# Fitting a Small Helical Binder to the Sheet of a Cupin Domain

The surface covered here is a patch of β-strands, largely greasy, with aromatic and aliphatic side chains facing outward. Small polar residues lie among them, and a loop at one edge leads to an acidic residue. The target is a cupin type-2 domain-containing protein from Burkholderiales; cupins are known for their compact β-barrel fold. The binder is a 63-residue helical minibinder.

Target sequence: MDVLFTAPAIRLIAQGHGPSQCVPWHSHDNISDAFFCLSGRLRIATRAPDRIVLLDPGDSHTVPPGVAHFVSGEAGRPCEMLIVQGVGAYNYVAE

Starting binder: QRRMSAREIYLRFVRALGKAIREYAPGEVTEEDHREMVYLARLYLREVDPDLFVFELPEEEAN

Modelled complex:
Amino acid sequence: MDVLFTAPAIRLIAQGHGPSQCVPWHSHDNISDAFFCLSGRLRIATRAPDRIVLLDPGDSHTVPPGVAHFVSGEAGRPCEMLIVQGVGAYNYVAE
Amino acid sequence: QRRMSAREIYLRFVRALGKAIREYAPGEVTEEDHREMVYLARLYLREVDPDLFVFELPEEEAN
Repeated sequence: MDVLFTAPAIRLIAQGHGPSQCVPWHSHDNISDAFFCLSGRLRIATRAPDRIVLLDPGDSHTVPPGVAHFVSGEAGRPCEMLIVQGVGAYNYVAE
Repeated sequence: QRRMSAREIYLRFVRALGKAIREYAPGEVTEEDHREMVYLARLYLREVDPDLFVFELPEEEAN
């Protein structure tokens, strides 16, 4: 994970996953995550609403504050993404 | 099977970033910071996969 840019209201993050790597179930109290797929295929699972979103390169999806999500490469395959995190104090609530 | 070009991926990212700023950080991100994020993302994409993101930088960014 590389933080490419940071400012009070916004961060730009680059993140890759190798085989079977993931970001476990979590949420953020105050920030949105806009995921943008660069390579591979991203799988974003959410709770409340219960949803699975698949992103191909060029696709994006935003997870709002308070929504638990699990991020992986589809089928455990490698992937690469950019994440735009915006507004509020950053935190990580393990779920 | 046709894959999306690096130029199209970059342009889609620029659009997604603008959308995220308008929806979640309206009035909170300066134009300068917005441009810096676009520039840094472009540099990152060229570093990760030069074949995927082969296109010219603007003259002012090549300073």

Every structure and every outcome described here was computed, not measured at the bench, so whether any of these designs truly binds is unknown.

In the starting model, helices 1 and 2 of the binder do most of the work. On helix 1, Phe13 sits among the target's Leu12, Phe36, Leu82 and Val84, while Arg12 forms a salt bridge with the target's Asp59. On helix 2, Met37 covers the target's Phe5, Ile10 and Leu12, and Tyr44 reaches Leu4, Ala14, Leu38 and Leu82. Each design below alters the best design so far, and its changes are kept only if it scores higher.

## D33M, M37R and L40A

All three changes fall on helix 2. This design scored far below the starting one, which was kept. Asp33, Met37 and Leu40 had all rested on the target's Phe5, and Met37 also touched Ile10 and Leu12. With the replacements, the model could not place the binder reliably. A likely reason is that Arg37 brings charge to a greasy patch.

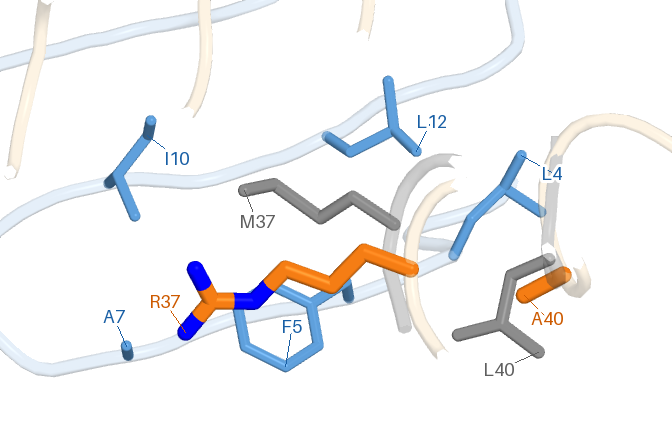
M37R and L40A, with the old side chains in gray, the new ones in orange and the target's Leu4, Phe5, Ala7, Ile10 and Leu12 in blue. Each close-up shows one of several predicted models, with close polar atoms joined by dashes; the text counts only contacts that most of the models share.

## R12E, Y24P, A41Y and L45E

Two changes are on helix 1 and two on helix 2. The design is predicted to weaken binding by a large margin, and the starting design stayed in place. Arg12 had paired with the target's Asp59, Tyr24 had touched Ser32 and Thr62, and Leu45 had covered Leu38; Ala41 was only near the surface. No trustworthy placement remained. Glu12 would probably repel Asp59, since both are acidic.

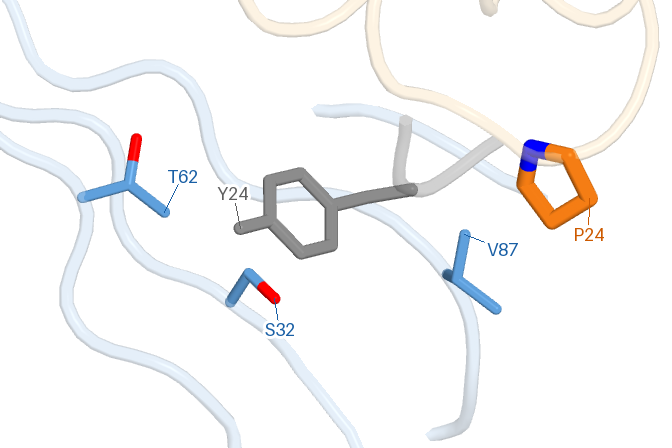
Y24P, laid onto the earlier design's pose, with the target's Ser32, Thr62 and Val87.

## Y24F, A25G, M37P and L40N

These changes span the end of helix 1, the loop after it and helix 2. The modelled interface deteriorated greatly, and nothing was carried forward. Tyr24 had met the target's Ser32 and Thr62, while Met37 and Leu40 had covered Phe5; Ala25 made only slight contact. The binder's position became uncertain, perhaps because proline fits poorly inside a helix. Y24F cannot be judged separately.

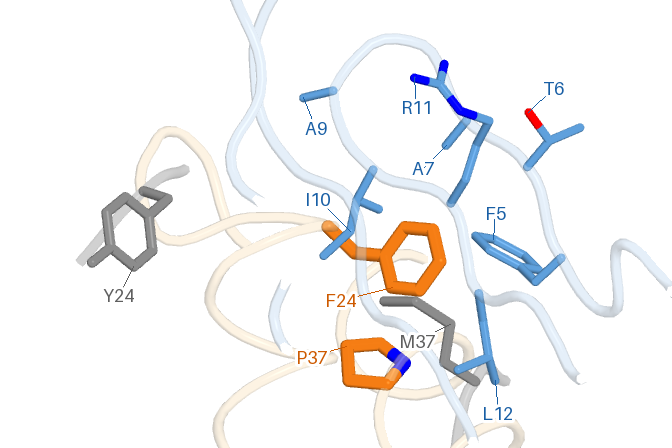
Y24F and M37P, laid onto the earlier design's pose, with the target's Phe5, Thr6, Ala7, Ala9, Ile10, Arg11 and Leu12.

## R12T, D33W and E36S

One change is on helix 1 and two are on helix 2. This design scored far below the best design so far, still the starting one. Arg12 had contacted the target's Phe36 and Gly58 and paired with Asp59; Asp33 and Glu36 had both lain against Phe5. The model lost confidence in the whole arrangement. Threonine has no charge to offer Asp59, which may have contributed.

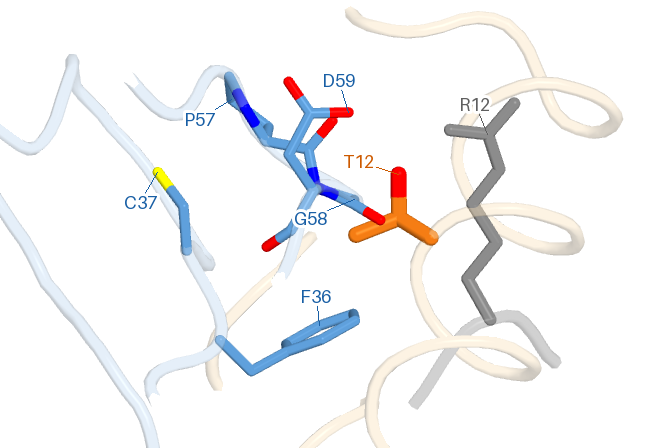
R12T, laid onto the earlier design's pose, with the target's Phe36, Cys37, Pro57, Gly58 and Asp59.

## A16I, Y24K, A41V and L52Y

The changes are spread over all three helices. Predicted binding was much weaker, so the starting design remained the reference. Tyr24 was the only one of the four with firm contacts, to the target's Ser32 and Thr62; the others lay at the fringe of the interface. The new model gave no dependable pose. Bulkier side chains at 16 and 41 may have crowded a close fit.

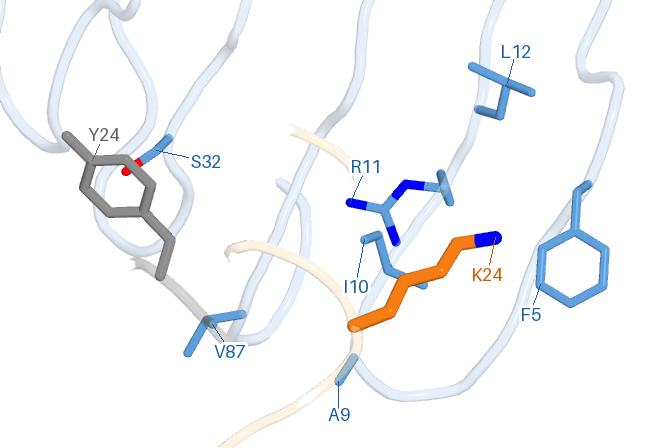
Y24K, laid onto the earlier design's pose, with the target's Phe5, Ala9, Ile10, Arg11, Leu12, Ser32 and Val87.

## M4F, Y24T, Y44F and F53I

Here the changes run from the N-terminal loop to helix 3. The design scored far lower and was set aside. Met4 and Phe53 had made only marginal contact, but Tyr24 had touched the target's Ser32 and Thr62, and Tyr44 had combined greasy contacts with a hydrogen bond to Glu80. No settled pose emerged. Threonine offers less nonpolar surface than tyrosine, one plausible cause among four changes.

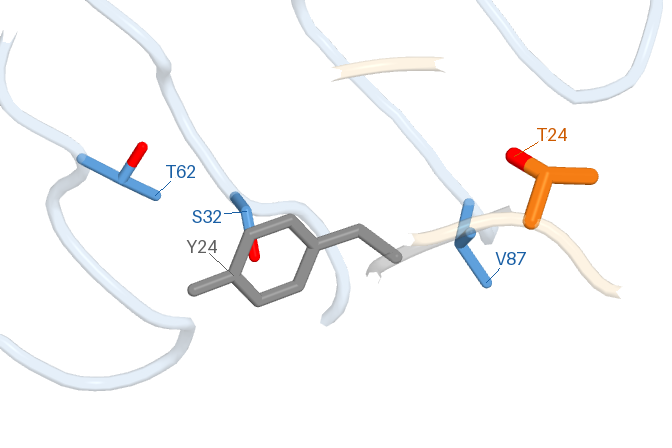
Y24T, laid onto the earlier design's pose, with the target's Ser32, Thr62 and Val87.

## A16N, Y24I, V48A and D49N

Two changes are on helix 1, one is on helix 2 and one is in the loop beyond it. The design is predicted to strengthen binding by a large margin, and all four changes were carried forward. Ala16 had hardly met the target; the side chain of Asn16 hydrogen-bonds to the backbone of Gly58. Asn49 does the same with the backbone of Leu38, where Asp49 had no steady contact. Ile24 gave up Thr62 but gained Ala34 and Val84, and Ala48 settled against Leu38. The new polar contacts probably helped, though the four effects cannot be separated.

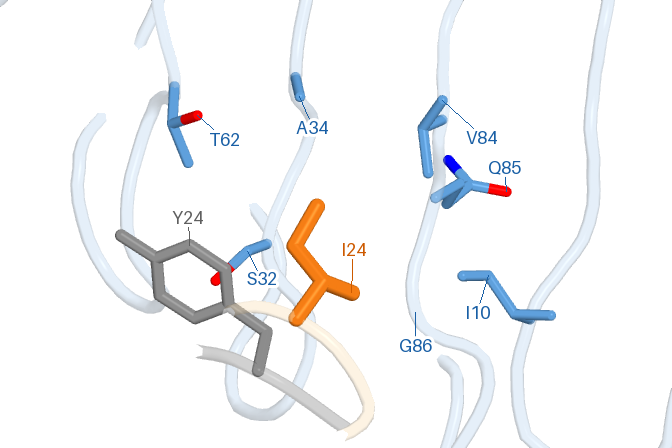
Y24I, with the target's Ile10, Ser32, Ala34, Thr62, Val84, Gln85 and Gly86.

## R12K, E28R and M37L

These changes fall on helix 1, the loop after it and helix 2. This design scored above the previous best by a clear margin, and its three changes were kept. Lys12 preserved the salt bridge with the target's Asp59, Arg28 still touched Ala9, and Leu37 still covered Phe5, Ile10 and Leu12. With contacts so similar, the source of the gain is unclear; what the swaps at 12 and 37 share is that they keep the charge and the greasy character.

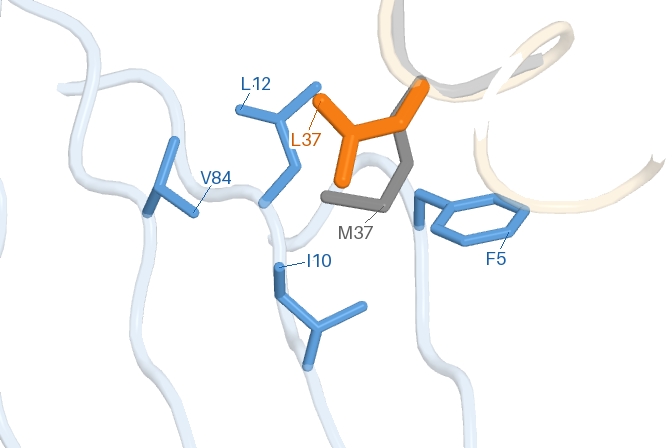
M37L, with the target's Phe5, Ile10, Leu12 and Val84.

## H34F, F55E and E56P

His34 is on helix 2, while Phe55 and Glu56 are on helix 3. Binding is predicted to weaken, and the best design so far was retained. None of the three positions had a steady contact with the target before or after. Elsewhere, the binder's Leu40 gained Leu12 and its Ile21 lost Ile10. These small shifts do not explain the result.

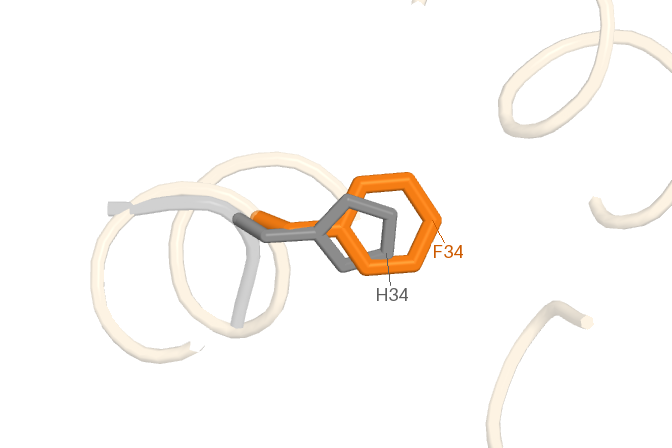
H34F, with no target residue close enough to be drawn.

## K12S, F13M, L37K and A48R

Two neighboring changes on helix 1 were joined by two on helix 2. The modelled interface deteriorated severely, and none of them was kept. Lys12 had paired with the target's Asp59, Phe13 had filled the space among Phe36, Leu38, Gly58 and Leu82, Leu37 had covered Phe5, Ile10 and Leu12, and Ala48 had touched Leu38 and Glu80. The pose became unreliable. Lys37 would place charge on a greasy patch, a probable handicap.

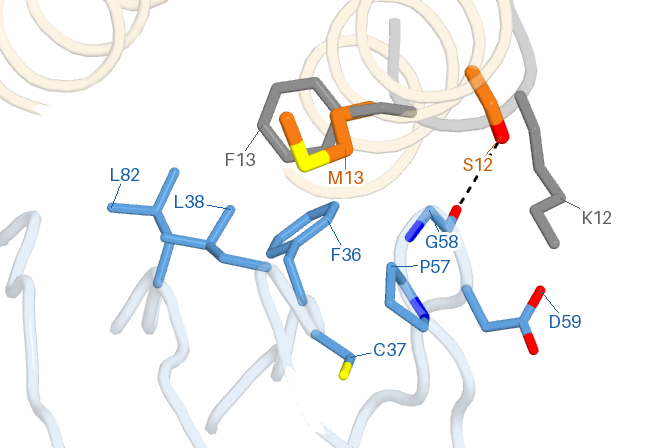
K12S and F13M, with the target's Phe36, Cys37, Leu38, Pro57, Gly58, Asp59 and Leu82.

## K12N, I21V, R28Y and Y44Q

The changes touch helix 1, the following loop and helix 2. This design scored below the best so far, which stayed unchanged. Asn12 could still hydrogen-bond to the target's Asp59 and to the backbone of Gly58, but the salt bridge was gone. Val21 and Tyr28 kept their contacts with Ile10 and Ala9, while Gln44 lost Ala14. The missing charge at position 12 may account for part of the decline.

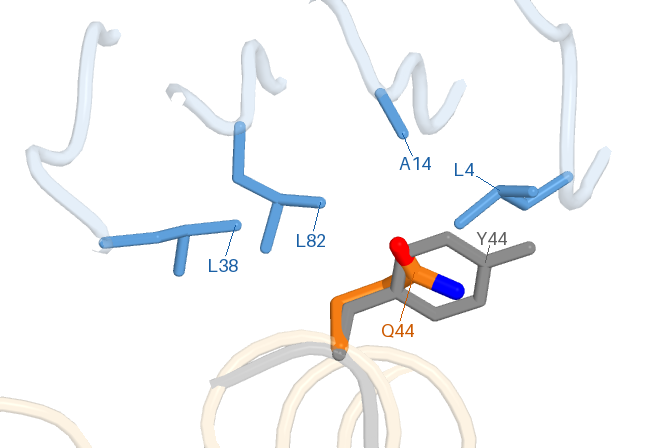
Y44Q, with the target's Leu4, Ala14, Leu38 and Leu82.

## I9W, K12Y, F13S and L45Y

Three changes cluster on helix 1, and the fourth is on helix 2. Predicted binding was weaker, and the best design so far held its place. Trp9 and Tyr45 both added contacts around the target's Pro57 and Gly58. Tyr12, however, had no steady contact, and Ser13 lost Leu38 and Leu82. Asn16 also lost its hydrogen bond to Gly58. Serine is small and polar, so it probably replaces phenylalanine poorly here.

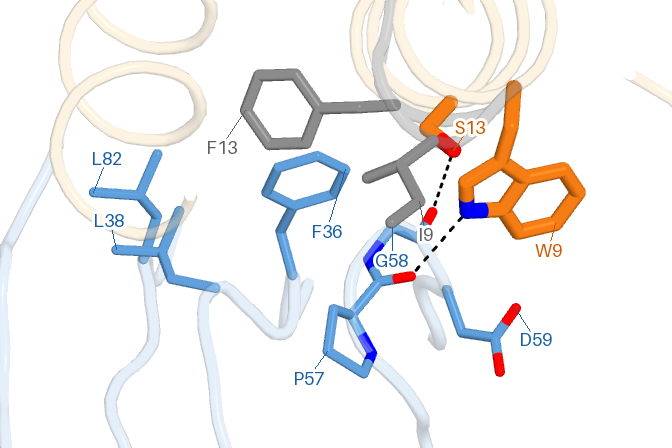
I9W and F13S, with the target's Phe36, Leu38, Pro57, Gly58, Asp59 and Leu82.

## I21W, I24E and A48Y

Two changes lie along helix 1 and one near the end of helix 2. The design scored far below the best so far and was dropped. Ile21 had touched the target's Ile10, Ile24 had met Ser32, Val84, Gln85 and Gly86, and Ala48 had lain beside Leu38 and Glu80. No credible pose survived. Glu24 would put a charge beside Val84, a likely penalty.

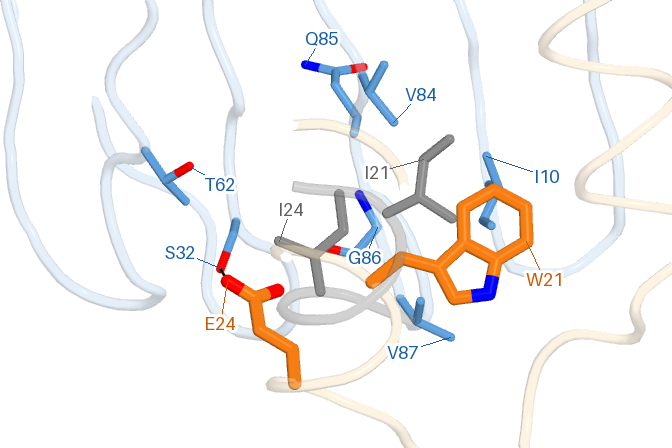
I21W and I24E, with the target's Ile10, Ser32, Thr62, Val84, Gln85, Gly86 and Val87.

## I21T, D33L, E36Q and A41L

One change is on helix 1 and three are on helix 2. Binding is predicted to be much weaker, so the earlier design was kept. Here the pose itself held. Leu33 even added the target's Ile10 to its contacts with Phe5 and Ala7, and Gln36 stayed on Phe5. Thr21, though, lost Ile10, and Phe13 lost Leu82. Threonine's smaller greasy surface may have mattered, but these contacts do not fully explain so large a drop.

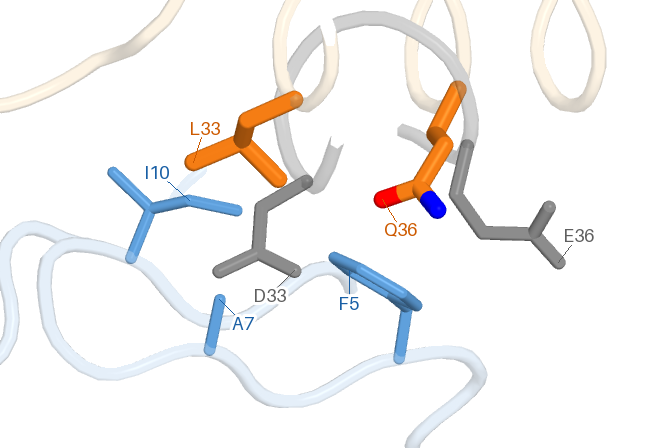
D33L and E36Q, with the target's Phe5, Ala7 and Ile10.

## A25E, L40Y and A41M

The first change is in the loop after helix 1, the others on helix 2. This design scored far lower, and the best so far remained. Met41 gained firm contacts with the target's Leu12, Phe36 and Leu82, but Tyr40 gave up Leu4 and Glu25 had no steady contact. Elsewhere, Phe13 lost Leu82 and Ile21 lost Ile10. The larger side chains on helix 2 may have disturbed the fit around them.

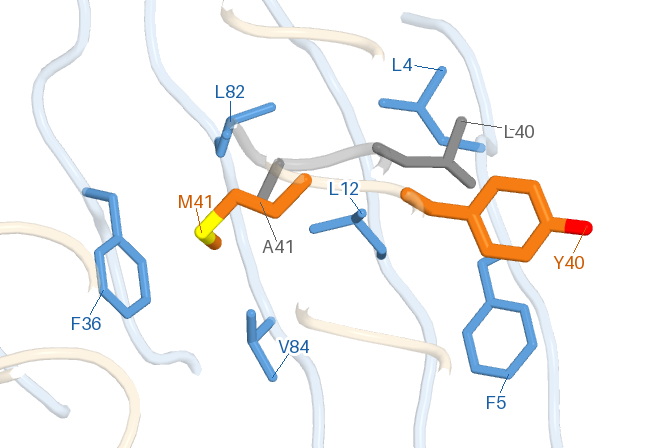
L40Y and A41M, with the target's Leu4, Phe5, Leu12, Phe36, Leu82 and Val84.

## N16Q, E36D and L37R

One change is on helix 1 and two are on helix 2. The modelled interface deteriorated sharply, and no change was adopted. Asn16 had hydrogen-bonded to the backbone of the target's Gly58, Glu36 had rested on Phe5, and Leu37 had covered Phe5, Ile10 and Leu12. The binder no longer had a well-defined position. Arginine's charge again seems a poor match for the greasy patch under position 37.

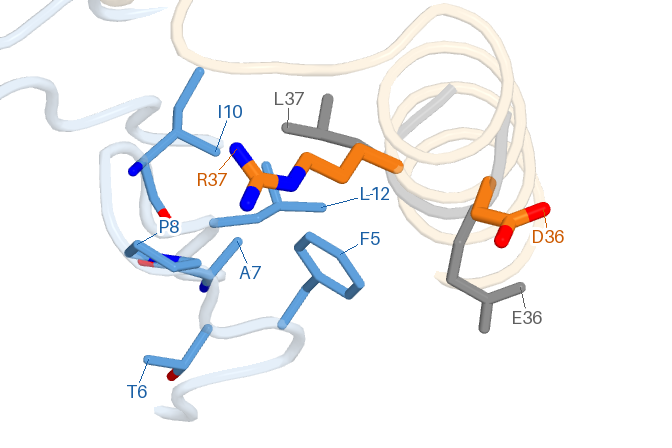
E36D and L37R, laid onto the earlier design's pose, with the target's Phe5, Thr6, Ala7, Pro8, Ile10 and Leu12.

## The overall best design

The best design overall carries R12K, A16N, Y24I, E28R, M37L, V48A and D49N, and is predicted to bind far more strongly than the starting one.

Final binder: QRRMSAREIYLKFVRNLGKAIREIAPGRVTEEDHRELVYLARLYLREANPDLFVFELPEEEAN

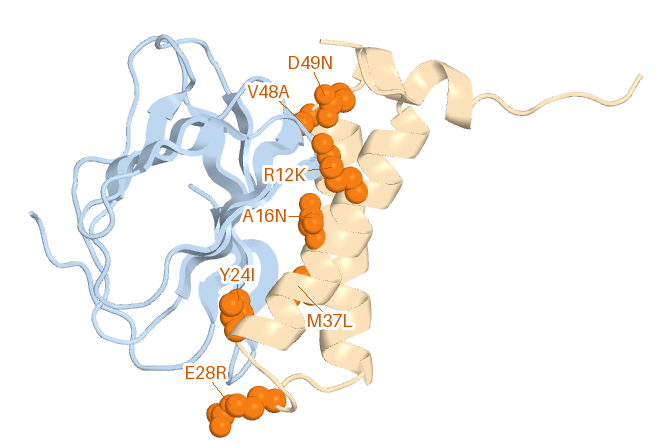
The whole final complex, with the target in pale blue, the binder in pale orange and the side chains that differ from the start as orange spheres.

## What this target wants from a binder

The predictions favor a greasy core flanked by a few well-placed polar groups. Binder position 37, over the target's Phe5, Ile10 and Leu12, favors leucine or methionine; every design with a charged residue or proline there scored far lower. Phenylalanine at 13 and leucine at 40 appear worth keeping, as does isoleucine at 21, though their replacements were always tested alongside other changes. At 24, isoleucine belongs to the best design, and the designs with lysine, glutamate, threonine or proline there did badly.

Near the target's Asp59, position 12 favors a positive charge: arginine and lysine both form the salt bridge, while designs with acidic, neutral polar or aromatic replacements fell behind. Asparagine at 16 and 49 is favored for its side-chain hydrogen bonds to the target's backbone, at Gly58 and Leu38. Small alanines at 41 and 48 also look sensible, since designs with larger residues there scored lower, even when Met41 gained contacts.

The things to avoid, then, are charge over the greasy patch, loss of the positive charge facing Asp59, and bulk added merely to collect contacts. Because changes were always made in groups, these are leanings rather than proven rules for single positions.